# Side-chain swaps in a minibinder against a PqqD family chaperone

The target is a PqqD family peptide modification chaperone from Brachyspira.

Target sequence: MDKKNDNILDNFLKEKDEHNFVLYVPEIIHTNWKINEKGRVLLILETNNPITKISAWLLKKKINKDIEFDELSTSAWLSIDGERCIFEIARLQKAKTDDSFKDALIRLIQFMHYIANRRWIKYKKVKSKEEVDISKL

Starting binder sequence: SELVEELMAILRDMMRTFREEAENSGGGDSADVEAFRRMIRFFAQLVRQVAREEAEEEEEDDDD

This is the structural model for those sequences.
């Protein structure tokens, strides 16, 4: 990475905080999950509603099954505490893999897209640039 | 390159998903839509930066 070159992240951070996706703070809204015996996140999707179970059985439909996250997805999910923004979560992920921050961020955004698309998270607020220490990367 | 092609595929999926959400929700929550739009714009700029950096590295490698 060129230290004197305009980093695309630096360009985005010159904009309003609301325009800066890496300042957005995700929050887990699918609260029915646990850590299994392997230390991985198990997202529990099975319904306890007996009407839904009876309907699926009668119609021969499969209902959603629990999902076990792999090691990196588990780390990312557990880093979502409702206080860290995307940038801060990516910094924690970088430490896990020895990847560059850019690569860690790319991988994290893909994961965030996956879980947001399934409505397992929402974005609760946008941090200010002053709250996040960008210089320590 | 293979990396840039892979990233472009992810970006296309994001854009397709965004269109589907707009159709299904009839507009949706503006905060959720704005977050999704900002994600796509940010990711697109990251892909452009990766492509630019790869082109610069190839020029340096060809300097023999």
């Amino acid at each position: 990475m060129d230290k004197k070159n305009d980093n695309i992240l630096d360009n985005f951070l010159k904009e309003k905080d609301e325009h800066n996706f890496v300042l957005y703070v995700p929050e887990i809204i699918h609260t029915n999950w646990k850590i299994n015996e392997k230390g991985r996140v198990l997202l529990i999707l099975e319904t306890n509603n007996p009407i839904t179970k009876i309907s699926a059985w009668l119609l021969k439909k499969k209902i959603n099954k629990d999902i076990e996250f792999d090691e990196l997805s588990t780390s990312a999910w557990l880093s979502i505490d409702g206080e860290r923004c995307i940038f801060e979560i990516a910094r924690l992920q970088k430490a896990k893999t020895d990847d560059s921050f850019k690569d860690a961020l790319i991988r994290l955004i893909q994961f965030m897209h996956y879980i947001a698309n399934r409505r397992w998270i929402k974005y609760k607020k946008v941090k200010s640039k002053e709250e996040v220490d960008i210089s320590k990367l | 390159s293979e990396l840039v092609e892979e990233l472009m595929a992810i970006l296309r999926d994001m854009m397709r998903t965004f269109r589907e959400e707009a159709e299904n929700s009839g507009g949706g929550d503006s905060a959720d839509v704005e977050a999704f739009r900002r994600m796509i714009r940010f990711f697109a700029q990251l892909v452009r930066q990766v492509a630019r950096e790869e082109a610069e590295e190839e020029e340096e490698d060809d300097d023999d």

All structures and binding outcomes here are computed predictions, and none has been measured.

1. The first step puts alanine in place of Gln45 and glutamate in place of Val50, both on the binder's second helix. Gln45 has no lasting contact with the target, and Val50 only grazes the target's Lys102 and Ile106. The variant scores about level with the start, which remains the working design. Glu50 forms a salt bridge with Lys102, while Ala45 finds no partner. The new charge pair may only repay the cost of taking both groups partly out of water, or the two swaps may offset each other.

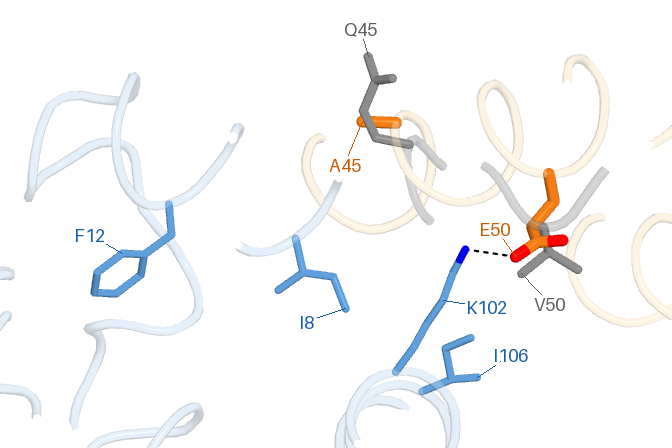
Alanine in place of Gln45 and glutamate in place of Val50, with old side chains gray, new ones orange and target residues Ile8, Phe12, Lys102 and Ile106 blue. Only one of the repeated predictions is pictured each time, with dashes for its possible hydrogen bonds; a bond that most other predictions lack is treated as absent in the text.

2. Tryptophan goes in place of Phe43 and tyrosine in place of Gln49, again on the second helix. Phe43 rests against the target's Ile109, and Gln49 against its Ile8 and Lys102. This variant is expected to be a far weaker binder and is dropped. It cannot be placed reliably on the target, so its contacts are unknown. Both swaps add bulk and may crowd the interface, but neither can be singled out.

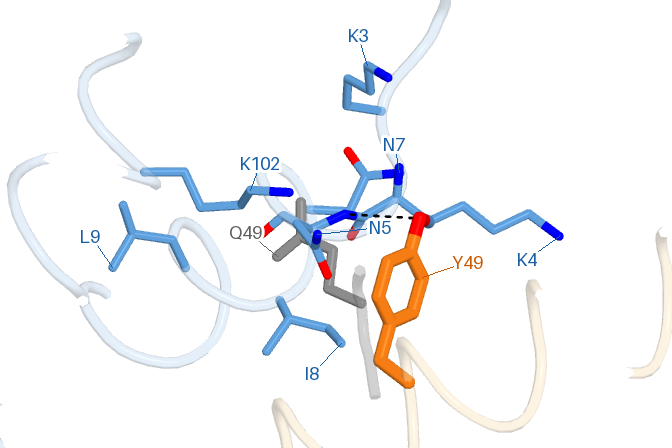
Tyrosine in place of Gln49, with target residues including Lys4, Asn7, Ile8 and Lys102.

3. The next swap is glutamine in place of Met39, a second-helix residue lying among the target's Phe21, Ile109 and His113. The result scores far below the working design, so methionine stays. No dependable bound structure emerges. Glutamine is close to methionine in length, which suggests that the trouble is polarity: its amide needs hydrogen-bond partners that this largely nonpolar site is unlikely to supply.

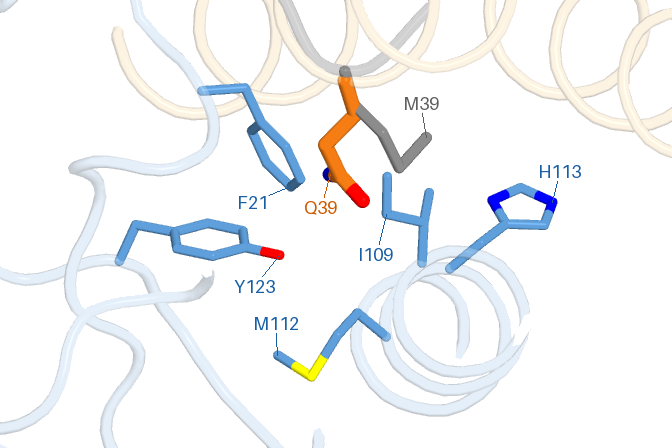
Glutamine in place of Met39, laid onto the working design's pose with target residues Phe21, Ile109, Met112, His113 and Tyr123.

4. On the binder's first helix, serine goes in place of Ile10, which leans on the target's Gln110. The variant is expected to be a stronger binder and becomes the working design. Ser10 makes a hydrogen bond to Gln110. A small hydroxyl group probably suits this polar neighbor better than a branched hydrocarbon, which can cover an amide but cannot hydrogen-bond with it.

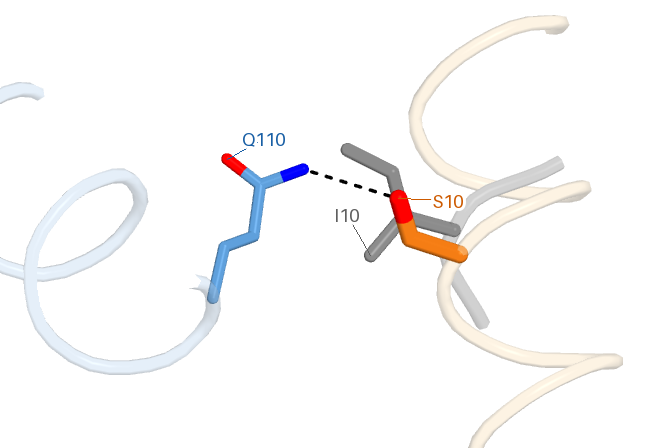
Serine in place of Ile10, with the target's Gln110.

5. This step combines valine in place of Met39 with glutamate in place of Gln49. Met39 sits against the target's Phe21, Ile109 and His113, whereas Gln49 now only brushes its Lys4, Asn7, Ile8 and Lys102. The pair scores far below the working design and is discarded. The prediction gives no trustworthy binding position. Valine is shorter than methionine and less favorable in a helix, so it may leave the site underfilled, though this step alone cannot separate the swaps.

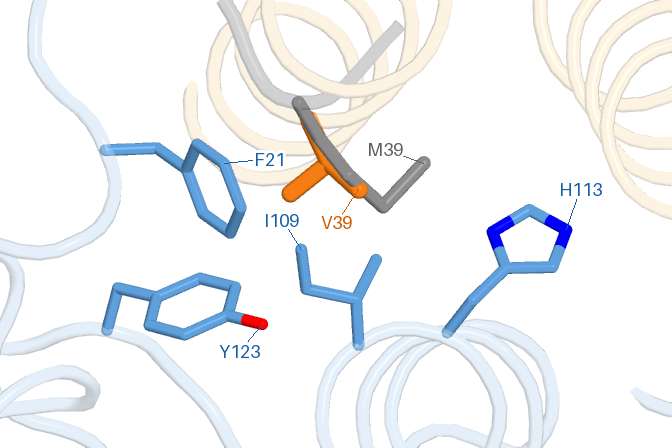
Valine in place of Met39, with target residues Phe21, Ile109, His113 and Tyr123.

6. Serine goes in place of Asp13, a first-helix residue that hydrogen-bonds to the target's His113. The variant is expected to be a weaker binder, and aspartate is retained. Ser13 keeps no regular contact with the target. Although serine can form hydrogen bonds, it is shorter and uncharged, and it probably cannot reach and hold the histidine as the carboxylate does.

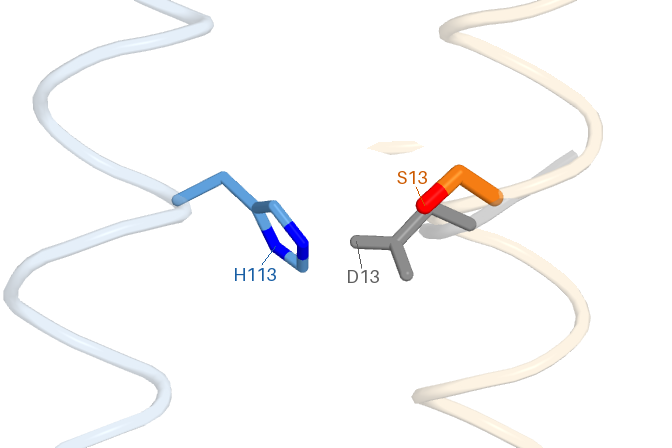
Serine in place of Asp13, with the target's His113.

7. Late in the second helix, proline goes in place of Glu53, which lies against the target's Lys4 and forms a salt bridge with its Lys102. This scores below the working design and is not kept. Pro53 holds on to neither lysine. Losing the charge pair is a likely cause, and proline may also distort the helix because it lacks the backbone amide hydrogen that links one turn to the next.

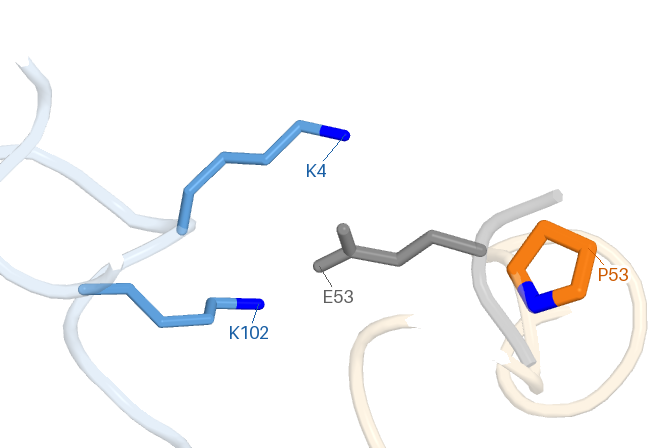
Proline in place of Glu53, with target residues Lys4 and Lys102.

8. The swap here is tyrosine in place of Met14, which reaches from the first helix to the target's Gln110 and His113. A far weaker binder is expected, so the working design is unchanged. How the variant would sit on the target is uncertain. A flexible methionine can bend to fit between helices, and a rigid ring with a polar tip plausibly cannot use the same space.

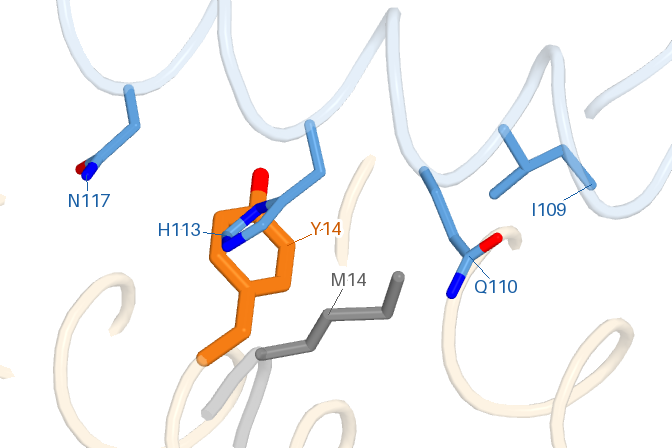
Tyrosine in place of Met14, laid onto the working design's pose with target residues Ile109, Gln110, His113 and Asn117.

9. Methionine goes in place of Leu7, which touches the target's Ile106 from early in the first helix. The variant scores above the working design and replaces it, carrying Met7 forward with Ser10. Met7 touches the same Ile106, while the binder's Leu46 loses its contact with that residue. These contacts do not explain the gain, although an unbranched chain may settle more comfortably against the isoleucine.

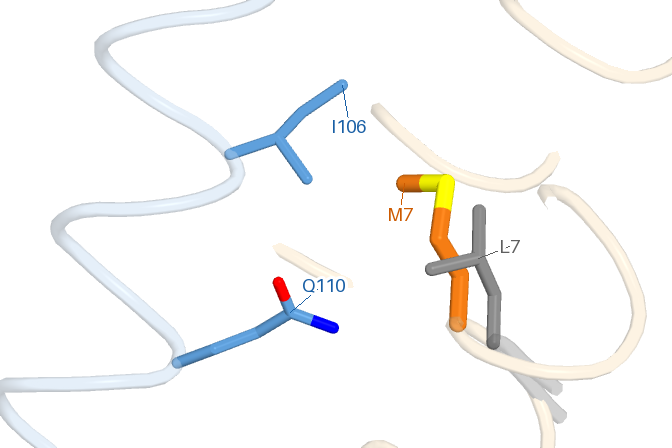
Methionine in place of Leu7, with target residues Ile106 and Gln110.

10. On the second helix, phenylalanine goes in place of Leu46, which now rests on the target's Ile8. The variant is expected to be a far weaker binder, and leucine stays. No convincing arrangement of the complex is found. Since both side chains are hydrophobic, size and shape are the likely problem, with the longer, flat ring perhaps holding the helix away from the target.

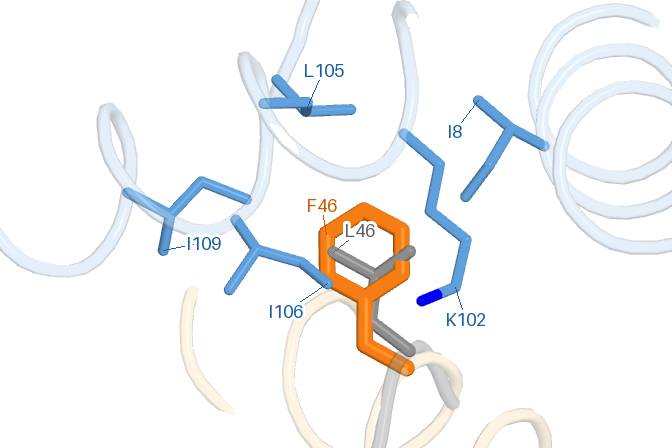
Phenylalanine in place of Leu46, with target residues Ile8, Lys102, Leu105, Ile106 and Ile109.

11. This step puts leucine in place of Phe43, whose ring contacts the target's Ile106, Ile109 and Gln110 in the working design. It scores far below that design and is set aside. The modelled complex is too uncertain to show new contacts. Leucine probably covers too little of the target helix. Together with the tryptophan of step 2, this suggests a site closely fitted to phenylalanine, though that earlier variant also carries a second swap.

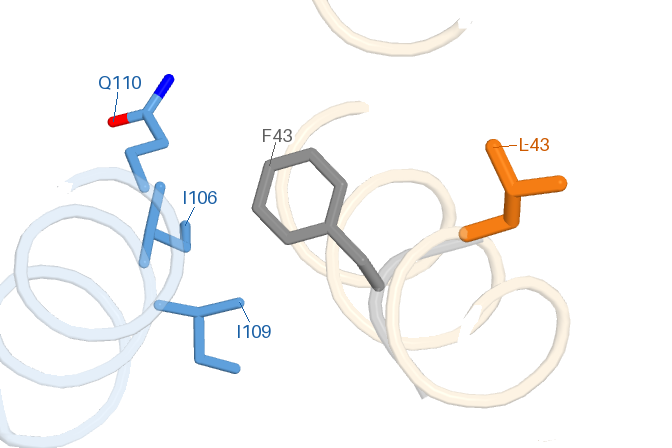
Leucine in place of Phe43, laid onto the working design's pose with target residues Ile106, Ile109 and Gln110.

12. Leucine in place of Phe43 now comes with aspartate in place of Glu53. Phe43 meets the target's Ile106, Ile109 and Gln110, and Glu53 pairs with its Lys102. The combination is expected to be a far weaker binder than the working design and is not adopted. Again there is no reliable placement. Step 11 shows that the leucine is enough for a loss this large, so little can be learned about the shorter acid, except that it brings no rescue.

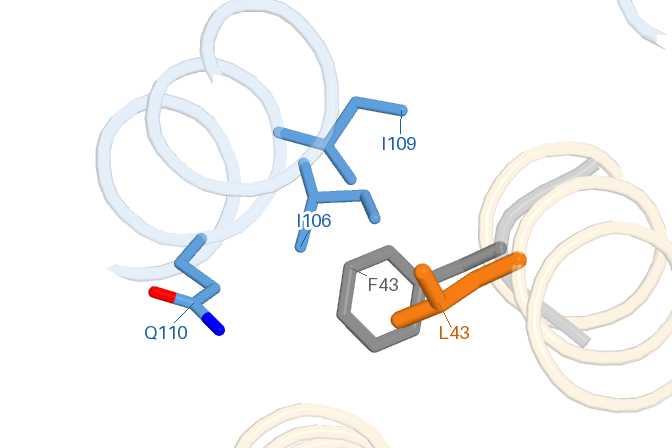
Leucine in place of Phe43 in the two-swap variant, with target residues Ile106, Ile109 and Gln110.

13. Serine goes in place of Phe42, which extends from the second helix to the target's Phe12, Val22, Leu105 and Ile109. The variant scores far below the working design, so phenylalanine is retained. Its position on the target cannot be established. A small polar side chain would presumably leave this hydrophobic hollow empty, a very different setting from the one Ser10 finds beside a glutamine.

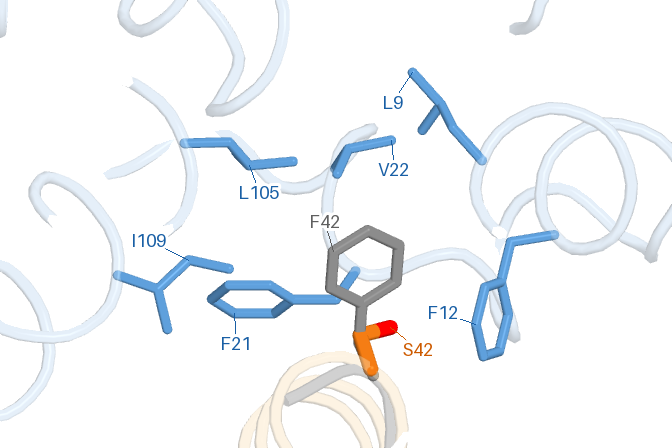
Serine in place of Phe42, laid onto the working design's pose with target residues Leu9, Phe12, Phe21, Val22, Leu105 and Ile109.

14. The next swap is glutamate in place of Gln49, which currently lies against the target's Ile8. Predicted binding is about the same, and the working design keeps glutamine. Glu49 only skims Ile8, so that contact seems to contribute little. This also points to valine at position 39 as the likelier cause of the loss in step 5, although the working design has since acquired Met7.

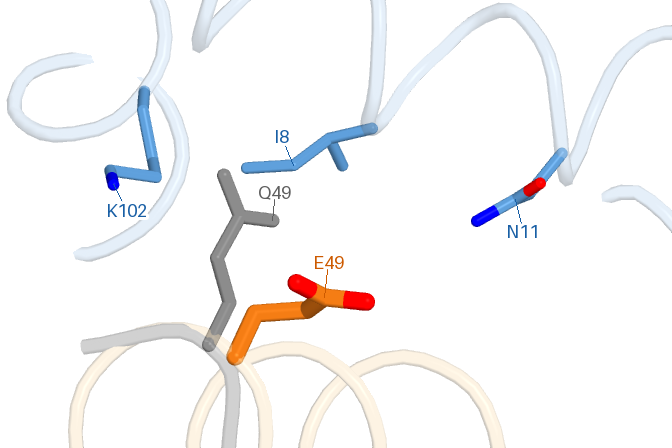
Glutamate in place of Gln49, with target residues Ile8, Asn11 and Lys102.

15. Valine goes in place of Ala31 and phenylalanine in place of Gln45, two second-helix residues with no consistent target contact. The variant is expected to be a stronger binder, and both swaps enter the working design. Val31 settles against the target's Tyr24 and Tyr123, and Phe45 against its Ile8 and Asn11. The binder's Asp32 also gains contact with the target's Lys122, as does its Phe42 with the target's Phe21. The gain probably comes from burying more nonpolar surface on either side of the existing patch, but each swap's share is unknown.

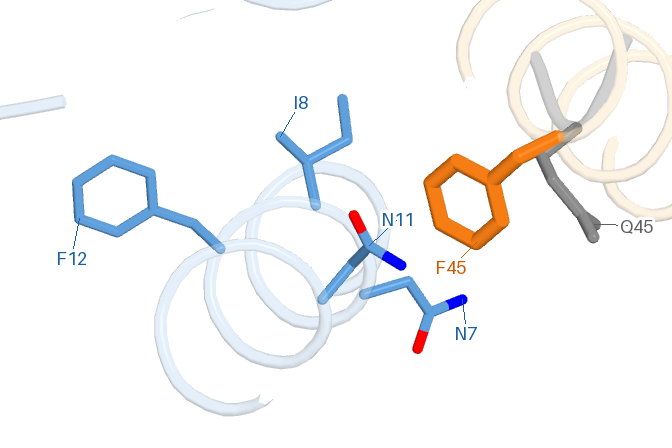
Phenylalanine in place of Gln45, with target residues Asn7, Ile8, Asn11 and Phe12.

16. Lysine goes in place of Glu34, a second-helix residue in only glancing contact with the target's Glu18 and Tyr24. The variant scores on a par with the working design, which stays as it is. Lys34 lies along Tyr24, and the binder's Arg38 gains hydrogen bonds to the target's His19 and the backbone of Glu18. The added contacts bring no clear benefit, perhaps because water competes for polar groups at the edge of an interface.

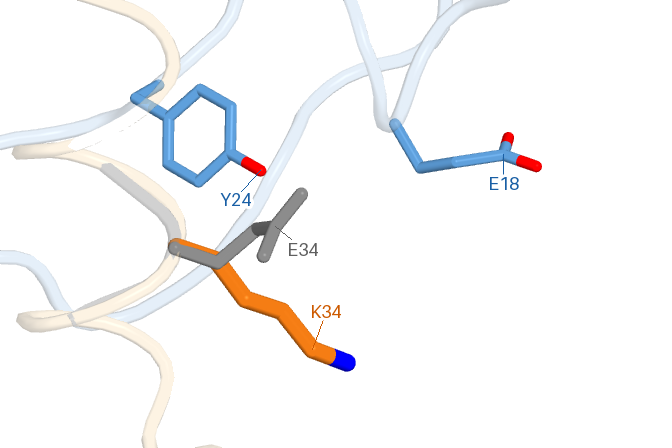
Lysine in place of Glu34, with target residues Glu18 and Tyr24.

The best design overall is the one from step 15, with methionine in place of Leu7, serine in place of Ile10, valine in place of Ala31 and phenylalanine in place of Gln45. It scores far above the starting design, and its interface is predicted with confidence.

Final binder sequence: SELVEEMMASLRDMMRTFREEAENSGGGDSVDVEAFRRMIRFFAFLVRQVAREEAEEEEEDDDD

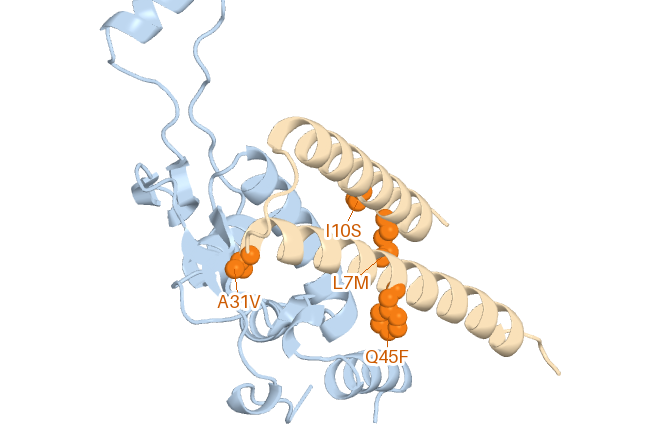
The whole final complex, with the target pale blue, the binder pale orange and the side chains that differ from the start as orange spheres.

The predictions favor a binder whose second helix presents a closely fitted hydrophobic face. Met39, Phe42, Phe43 and Leu46 supply it, together covering the target's Ile8, Phe21, Val22, Leu105, Ile106 and Ile109. Among the side chains tried, the preference is for a long, flexible, nonpolar chain at 39, phenylalanine at 42 and 43, and leucine at 46. Extending this face with Val31 and Phe45, tested only as a pair, is also favored.

On the first helix, the predictions prefer methionine at 7 and 14, with hydrogen-bonding groups where the target is polar: serine at 10 for the target's Gln110 and aspartate at 13 for its His113. On the second helix, glutamate at 53 appears worth keeping opposite the target's Lys102.

The changes to avoid, by these predictions, are polar or smaller residues in the hydrophobic center, aromatic rings at 14 or 46, serine at 13 and proline at 53. Variants that change the charge at 34, 49 or 50 score about the same as their working designs, so a new salt bridge or hydrogen bond is not in itself a reason to expect a stronger binder.